Student: The target is a YjgF-like protein from Penicillium: MSPNFPLRTRGFSSNGPKTLVTSVQTNEAYAPFAHYSQAIKAAGQVWLSGQIPADAEGNLIKGTMAEQTQAIIQNTEAILKASGTGLERVVKVVVYVKDADVMPEFASVYDAAFPHRPARSMVEVSKLPAGVDIQVDFIAVV
The starting binder is an antibody Fv: VH: QVQLVQSGAEVKKPGASVKVSCKAFGYDFTDYYIHWVRQAPGQGLEWVGWIFPGDGKTRYAQKFQGRVTMTRDTSISTAYMELSRLRSDDTAVYYCARSTVVQPYALRSWGQGTMVTVSS VL: DIQMTQSPSSVSASVGDRVTIACQASQYFDGKLNWYQQRPGKAPQLLIYATSLLRSGVPSRFSGSGSGTDFTLTINSLQPEDFATYYCQQYYDDIFTFGGGTKLEIK

Here is the predicted structure of the unmutated complex.
Amino acid sequence: MSPNFPLRTRGFSSNGPKTLVTSVQTNEAYAPFAHYSQAIKAAGQVWLSGQIPADAEGNLIKGTMAEQTQAIIQNTEAILKASGTGLERVVKVVVYVKDADVMPEFASVYDAAFPHRPARSMVEVSKLPAGVDIQVDFIAVV
Amino acid sequence: QVQLVQSGAEVKKPGASVKVSCKAFGYDFTDYYIHWVRQAPGQGLEWVGWIFPGDGKTRYAQKFQGRVTMTRDTSISTAYMELSRLRSDDTAVYYCARSTVVQPYALRSWGQGTMVTVSS
Amino acid sequence: DIQMTQSPSSVSASVGDRVTIACQASQYFDGKLNWYQQRPGKAPQLLIYATSLLRSGVPSRFSGSGSGTDFTLTINSLQPEDFATYYCQQYYDDIFTFGGGTKLEIK
Repeated sequence: MSPNFPLRTRGFSSNGPKTLVTSVQTNEAYAPFAHYSQAIKAAGQVWLSGQIPADAEGNLIKGTMAEQTQAIIQNTEAILKASGTGLERVVKVVVYVKDADVMPEFASVYDAAFPHRPARSMVEVSKLPAGVDIQVDFIAVV
Repeated sequence: QVQLVQSGAEVKKPGASVKVSCKAFGYDFTDYYIHWVRQAPGQGLEWVGWIFPGDGKTRYAQKFQGRVTMTRDTSISTAYMELSRLRSDDTAVYYCARSTVVQPYALRSWGQGTMVTVSS
Repeated sequence: DIQMTQSPSSVSASVGDRVTIACQASQYFDGKLNWYQQRPGKAPQLLIYATSLLRSGVPSRFSGSGSGTDFTLTINSLQPEDFATYYCQQYYDDIFTFGGGTKLEIK
């Protein structure tokens, strides 16, 4: 019996295609209402669709900015759980608001949910999906 | 809790019109779609159309274009479907149903149905 | 308009059986297919939306799958309350179309 290369050879027949991009789906957040996924997993990262203040059945959450922010965080947490990760693994946040004056009330809920201080941008916009006052993008690692 | 309450049964002659009402409870009537779906006796479901009470925009199935009018009265949270030039094959239970702006494709809440009978 | 063909039109089964109901679209669409249950004399009720998502409160013995033009509803271990008529429904370009229905009867 002579020594050979290790059985595992890089790029040999066992390196068939892997799923490089997978979609995430959960009924604990509202389903997509256009041609997109709730989130996409790839290369140890999770890319969430923009989150609006709606419950899992698609009812808009009317109320204070704090209540709307809590609904967004709840949806985000459900999608991250379905992705195999959690809020503590969020690395990037983009906040879209119709009126920047809501940011202190948003922060009153947001800051407690993200104590690790992910990178964040805020943008004031003229219009958002379903006529909402806020939408938030999240990126996380698994 | 969401509830849709429809008007009572109707008996009509061919050529007449019928107007069915659907009163909404437990939510902001102007923020949700109202659909109309009918079911002839012993038959399947057939979509008639939708109205968005917030702006009054409508969309109708092609089969009903020119015969159906969907309206609403936001002051009493009530949607209406009027079907004209009735024929015997319009005999059906007419349901209203609600969907959200976020998931317009899912009919999550339904009225109890209104039987419309068209006979000579 | 997309036409939805549902099969079988009826099926007889016993409590504890597994049943599969098929729904086929006449052309490809975005895959937003829903399933409704209708008991005799009652309004339909949403079971499954967006092909495979169970409505809250729907038992896990119900599942939906499919893609392209071919979709299925599966009911594992039938219960007495599952004997009803089932409808698929598609949504494309603001238009709704229902399948013809599948009546599930006790054997």
Where do they meet?

Tutor: On target loops, around Q25 to H35, E57 to K62, and A130. Binder residues are marked HC or LC for heavy or light chain, and numbering is sequential along each chain. Every structure and outcome here is computed, with nothing measured.

Student: Is LC Y49→N worth making?

Tutor: Probably not; binding is predicted to fall sharply against the reference, our best design so far. This framework tyrosine rests against target A31, and with asparagine the binder has no reliable placement. A small polar amide probably cannot replace the ring's surface.

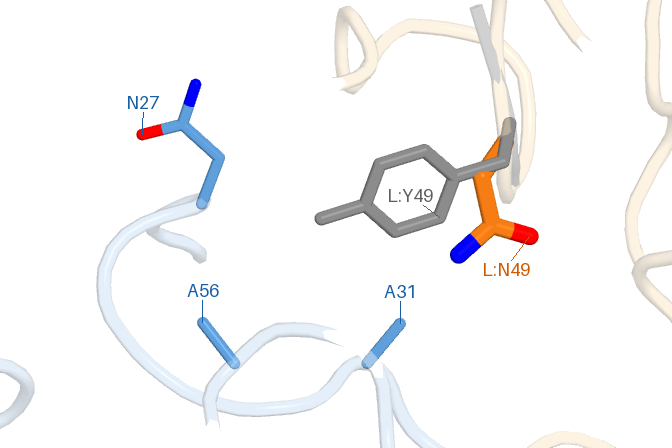
LC Y49→N near target N27, A31 and A56, with the old side chain gray, the new one orange and target residues blue. These views use one predicted model apiece and draw its polar contacts as dashes; the description keeps to bonds found in a majority of the models.

Student: Should I worry about HC R108→K?

Tutor: Yes, binding is predicted to worsen. This CDR-H3 arginine lies against target E57 and hydrogen-bonds to its backbone. Lysine keeps the charge but leaves the pose uncertain, suggesting that arginine's reach or flat guanidinium group matters.

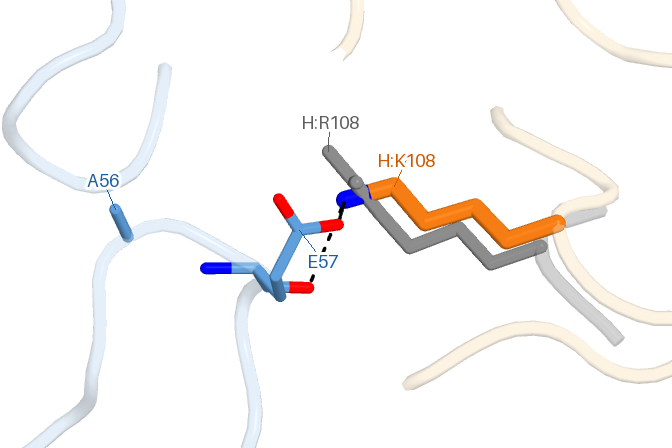
HC R108→K near target A56 and E57.

Student: Stronger or weaker with LC L53→T?

Tutor: Much weaker, in the prediction. The CDR-L2 leucine sits against target Q25 and N27, while the variant finds no convincing fit. Even polar residues offer packing surface, and threonine may be too short to cover it.

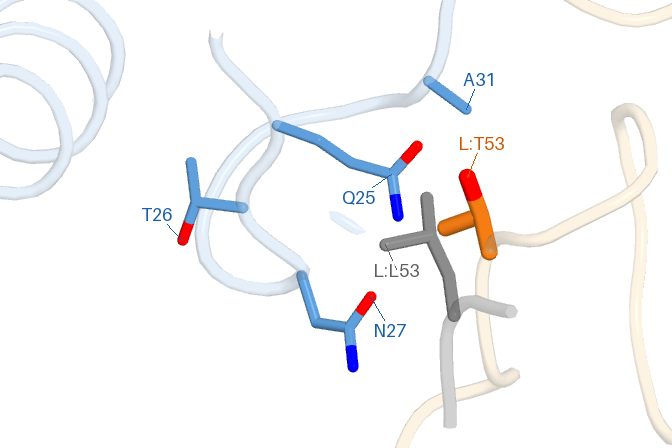
LC L53→T near target Q25, T26, N27 and A31.

Student: Would HC R108→G be worthwhile?

Tutor: Probably not; a large loss is predicted. Glycine removes the side chain that meets target E57 and may also loosen the loop. No dependable pose emerges.

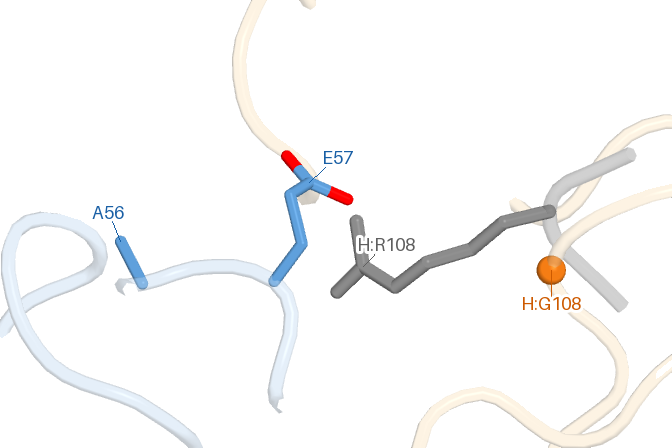
HC R108→G near target A56 and E57.

Student: Is HC R98→K cause for concern?

Tutor: Yes, predicted binding is far worse, and the placement becomes uncertain. This CDR-H3 arginine only grazes target N59, so contacts hardly explain the result. It might support the loop from its base.

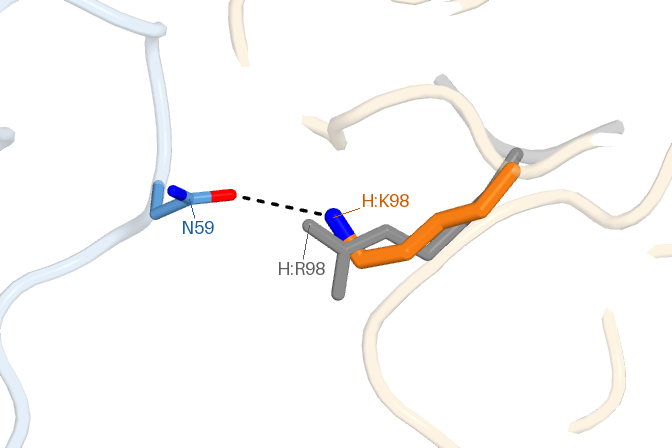
HC R98→K near target N59.

Student: Which way does binding go with HC Y105→M?

Tutor: It is predicted to be much weaker. The CDR-H3 tyrosine hydrogen-bonds to the backbone of target P32 and leans on F33. Methionine has neither the hydroxyl nor the aromatic ring, which may be why the variant cannot be placed reliably.

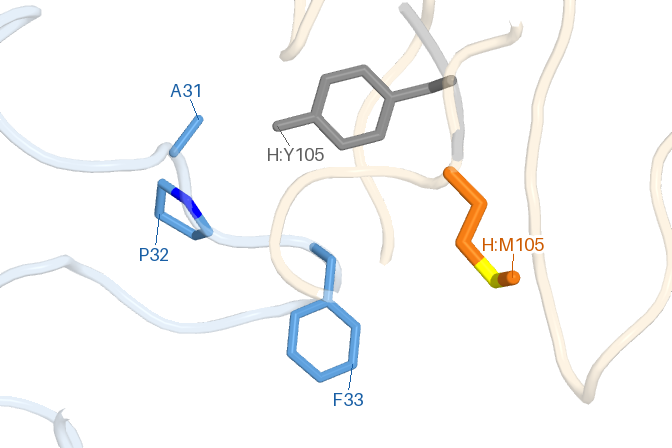
HC Y105→M near target A31, P32 and F33.

Student: Is HC T100→L worth a try?

Tutor: Probably not; expect binding to drop steeply. This CDR-H3 threonine fits against target G58 and hydrogen-bonds to its backbone. Leucine lacks the hydroxyl and may crowd that close approach, though its pose is too uncertain to tell.

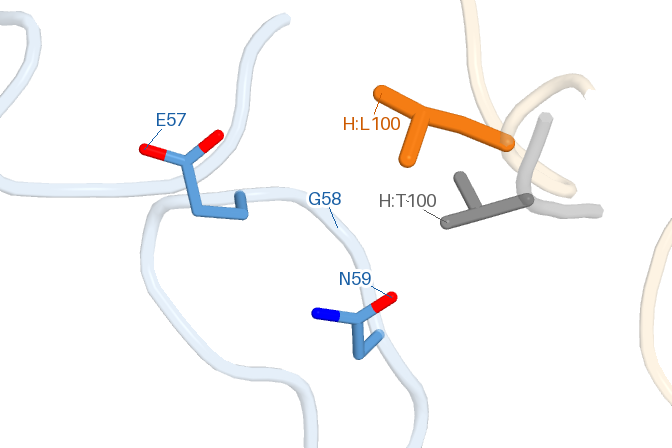
HC T100→L near target E57, G58 and N59.

Student: Should I be wary of HC V102→F?

Tutor: Yes, binding is predicted to suffer badly. The CDR-H3 valine nestles among target Y30, F33, G58 and L60, whereas phenylalanine yields no trustworthy pose. Its ring is plausibly too bulky for this largely hydrophobic pocket.

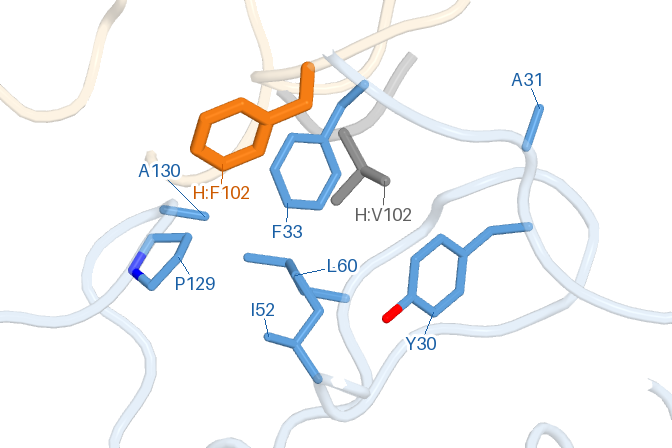
HC V102→F near target Y30, F33, I52, L60 and A130.

Student: Does LC K32→D make binding stronger or weaker?

Tutor: Far weaker, as modelled. The CDR-L1 lysine lies against target P32, and the variant has no clear binding position. Aspartate both shortens the side chain and reverses its charge, and either could be responsible.

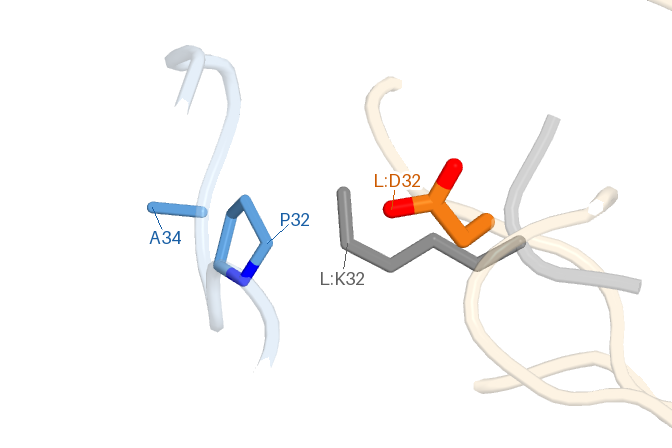
LC K32→D near target P32 and A34.

Student: I'm thinking about HC A106→L. Worth it?

Tutor: Probably, yes. A gain in binding is predicted, and this variant becomes the reference. Neither residue at this CDR-H3 position keeps steady contact with the target. Elsewhere, HC V101 trades target A130 for L60, and LC L53 picks up target T26. The larger side chain may therefore act indirectly, adjusting how the loops sit.

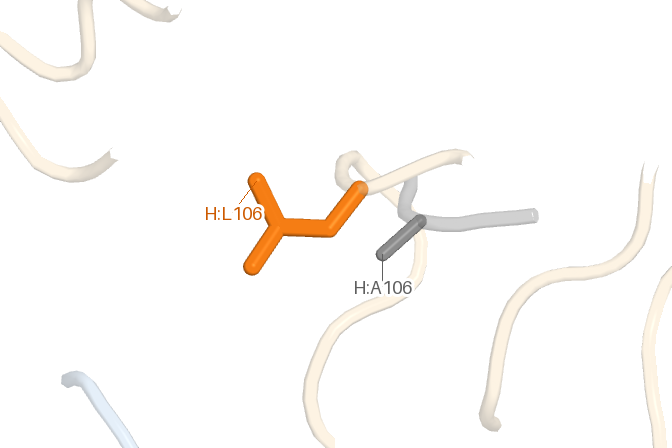
HC A106→L, with no target residue close enough to be drawn.

Student: Need I worry about HC D31→G?

Tutor: Yes, predicted binding falls far below the new reference. The CDR-H1 aspartate forms a salt bridge with target K62, while glycine makes no lasting contact. Losing that charge pair is the likely cost.

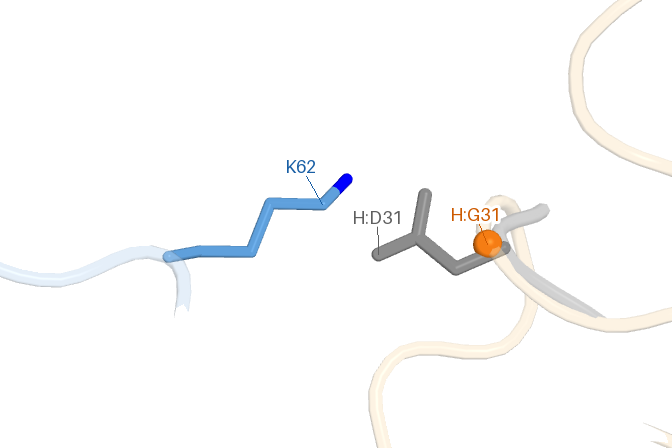
HC D31→G near target K62.

Student: Pick a word for HC V102→I: stronger or weaker?

Tutor: Stronger, by prediction, so it joins HC A106→L in the reference. Isoleucine keeps target Y30, F33 and G58, and touches I52 in place of L60. One extra carbon on a similarly branched side chain seems to fill the pocket better, without phenylalanine's bulk.

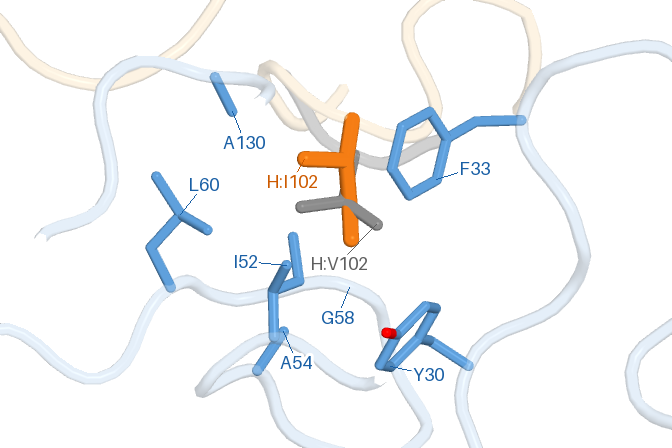
HC V102→I near target Y30, F33, I52, G58 and L60.

Student: Would HC Y32→S pay off?

Tutor: Probably not; binding is predicted to fall. The CDR-H1 tyrosine presses against target N59 and hydrogen-bonds to it. Serine, presumably too short, holds no steady contact. HC Q103 gains packing against target G58, but apparently too little to compensate.

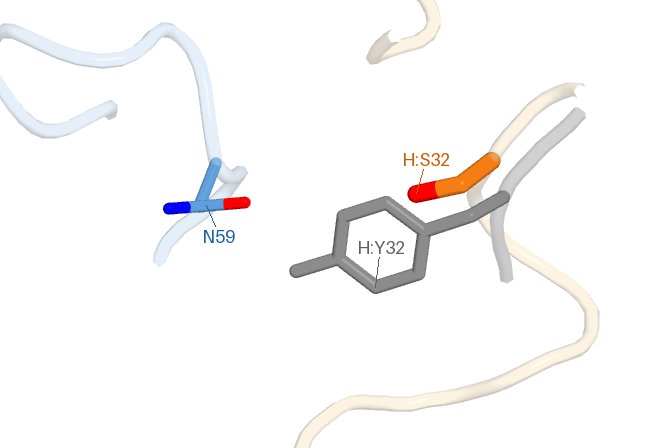
HC Y32→S near target N59.

Student: Should HC R108→P concern me?

Tutor: Yes, much poorer binding is expected. In the current reference, the arginine still rests on target E57, though without its earlier hydrogen bond. Proline lacks that reach and constrains the backbone, either of which might explain the variant's unsettled pose.

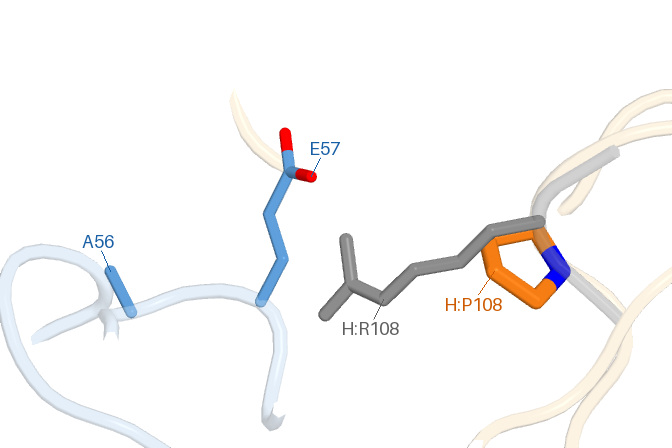
HC R108→P near target A56 and E57.

Student: And HC S99→G, stronger or weaker?

Tutor: Predicted to be far weaker. Neither residue touches the target consistently, so the contacts offer no explanation. Glycine could make CDR-H3 too flexible, but that is conjecture.

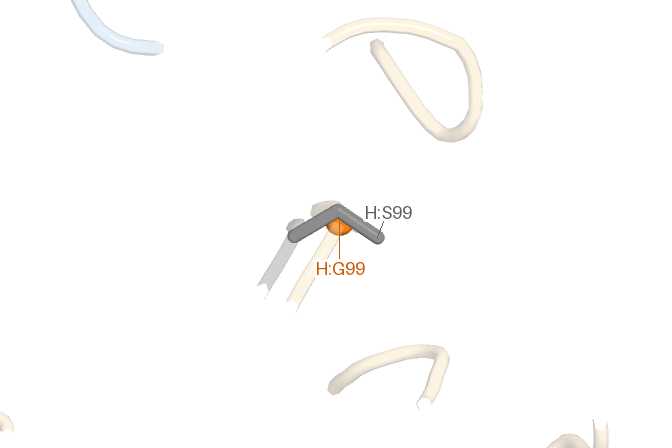
HC S99→G, with no target residue close enough to be drawn.

Student: Is there a case for HC R108→L?

Tutor: Probably not; a large drop is predicted. Arginine's contact with target E57 gives way to an unreliable pose. Hydrophobic bulk seems a poor substitute, and since lysine's loss is milder, positive charge near that glutamate probably helps.

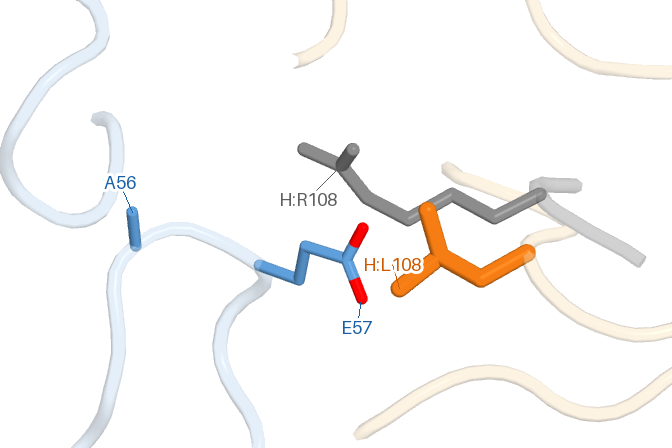
HC R108→L near target A56 and E57.

Student: Which design comes out best overall?

Tutor: The one with HC A106→L/V102→I: VH: QVQLVQSGAEVKKPGASVKVSCKAFGYDFTDYYIHWVRQAPGQGLEWVGWIFPGDGKTRYAQKFQGRVTMTRDTSISTAYMELSRLRSDDTAVYYCARSTVIQPYLLRSWGQGTMVTVSS VL: DIQMTQSPSSVSASVGDRVTIACQASQYFDGKLNWYQQRPGKAPQLLIYATSLLRSGVPSRFSGSGSGTDFTLTINSLQPEDFATYYCQQYYDDIFTFGGGTKLEIK
Its predicted binding is far better than the start's, with moderate confidence in the modelled interface.

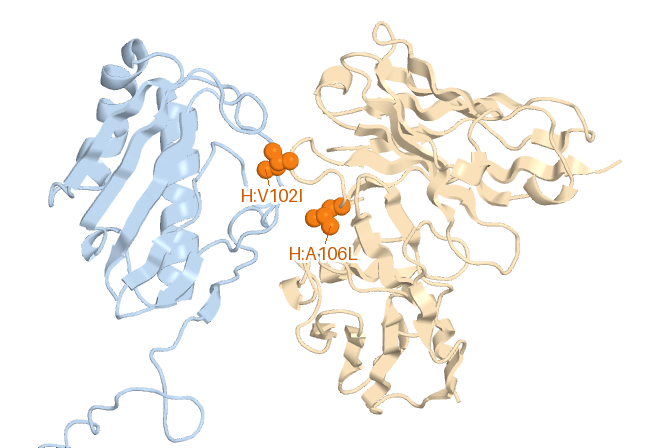
The whole final complex, with the target pale blue, the binder pale orange and HC A106→L/V102→I as orange spheres.

Student: So what does this target want from a binder?

Tutor: The predictions favor a medium-sized, branched hydrophobic side chain at HC 102, where isoleucine meets target Y30, F33, I52 and G58. They also favor leucine at HC 106, apparently for indirect support. Nearby, they prefer side chains that both pack and hydrogen-bond to the target's backbone: HC T100 at G58, and HC Y105 at P32 and F33. Arginine at HC 108 suits target E57, an acid at HC 31 pairs with K62, and tyrosine at HC 32 reaches N59.

On the light chain, they favor the ring of LC Y49 against target A31 and the leucine at LC 53 along Q25 to N27. The final model also has hydrogen bonds from LC D30 to target H35, LC S52 to Q25, the LC L54 backbone to N27, and HC Q103 to the A31 backbone, though no variant tests those positions.

They argue against phenylalanine at HC 102, shrinking the packing side chains, or removing polar partners. They also favor keeping HC R98, HC S99 and LC K32: a residue with little target contact in the final model is not necessarily free to change.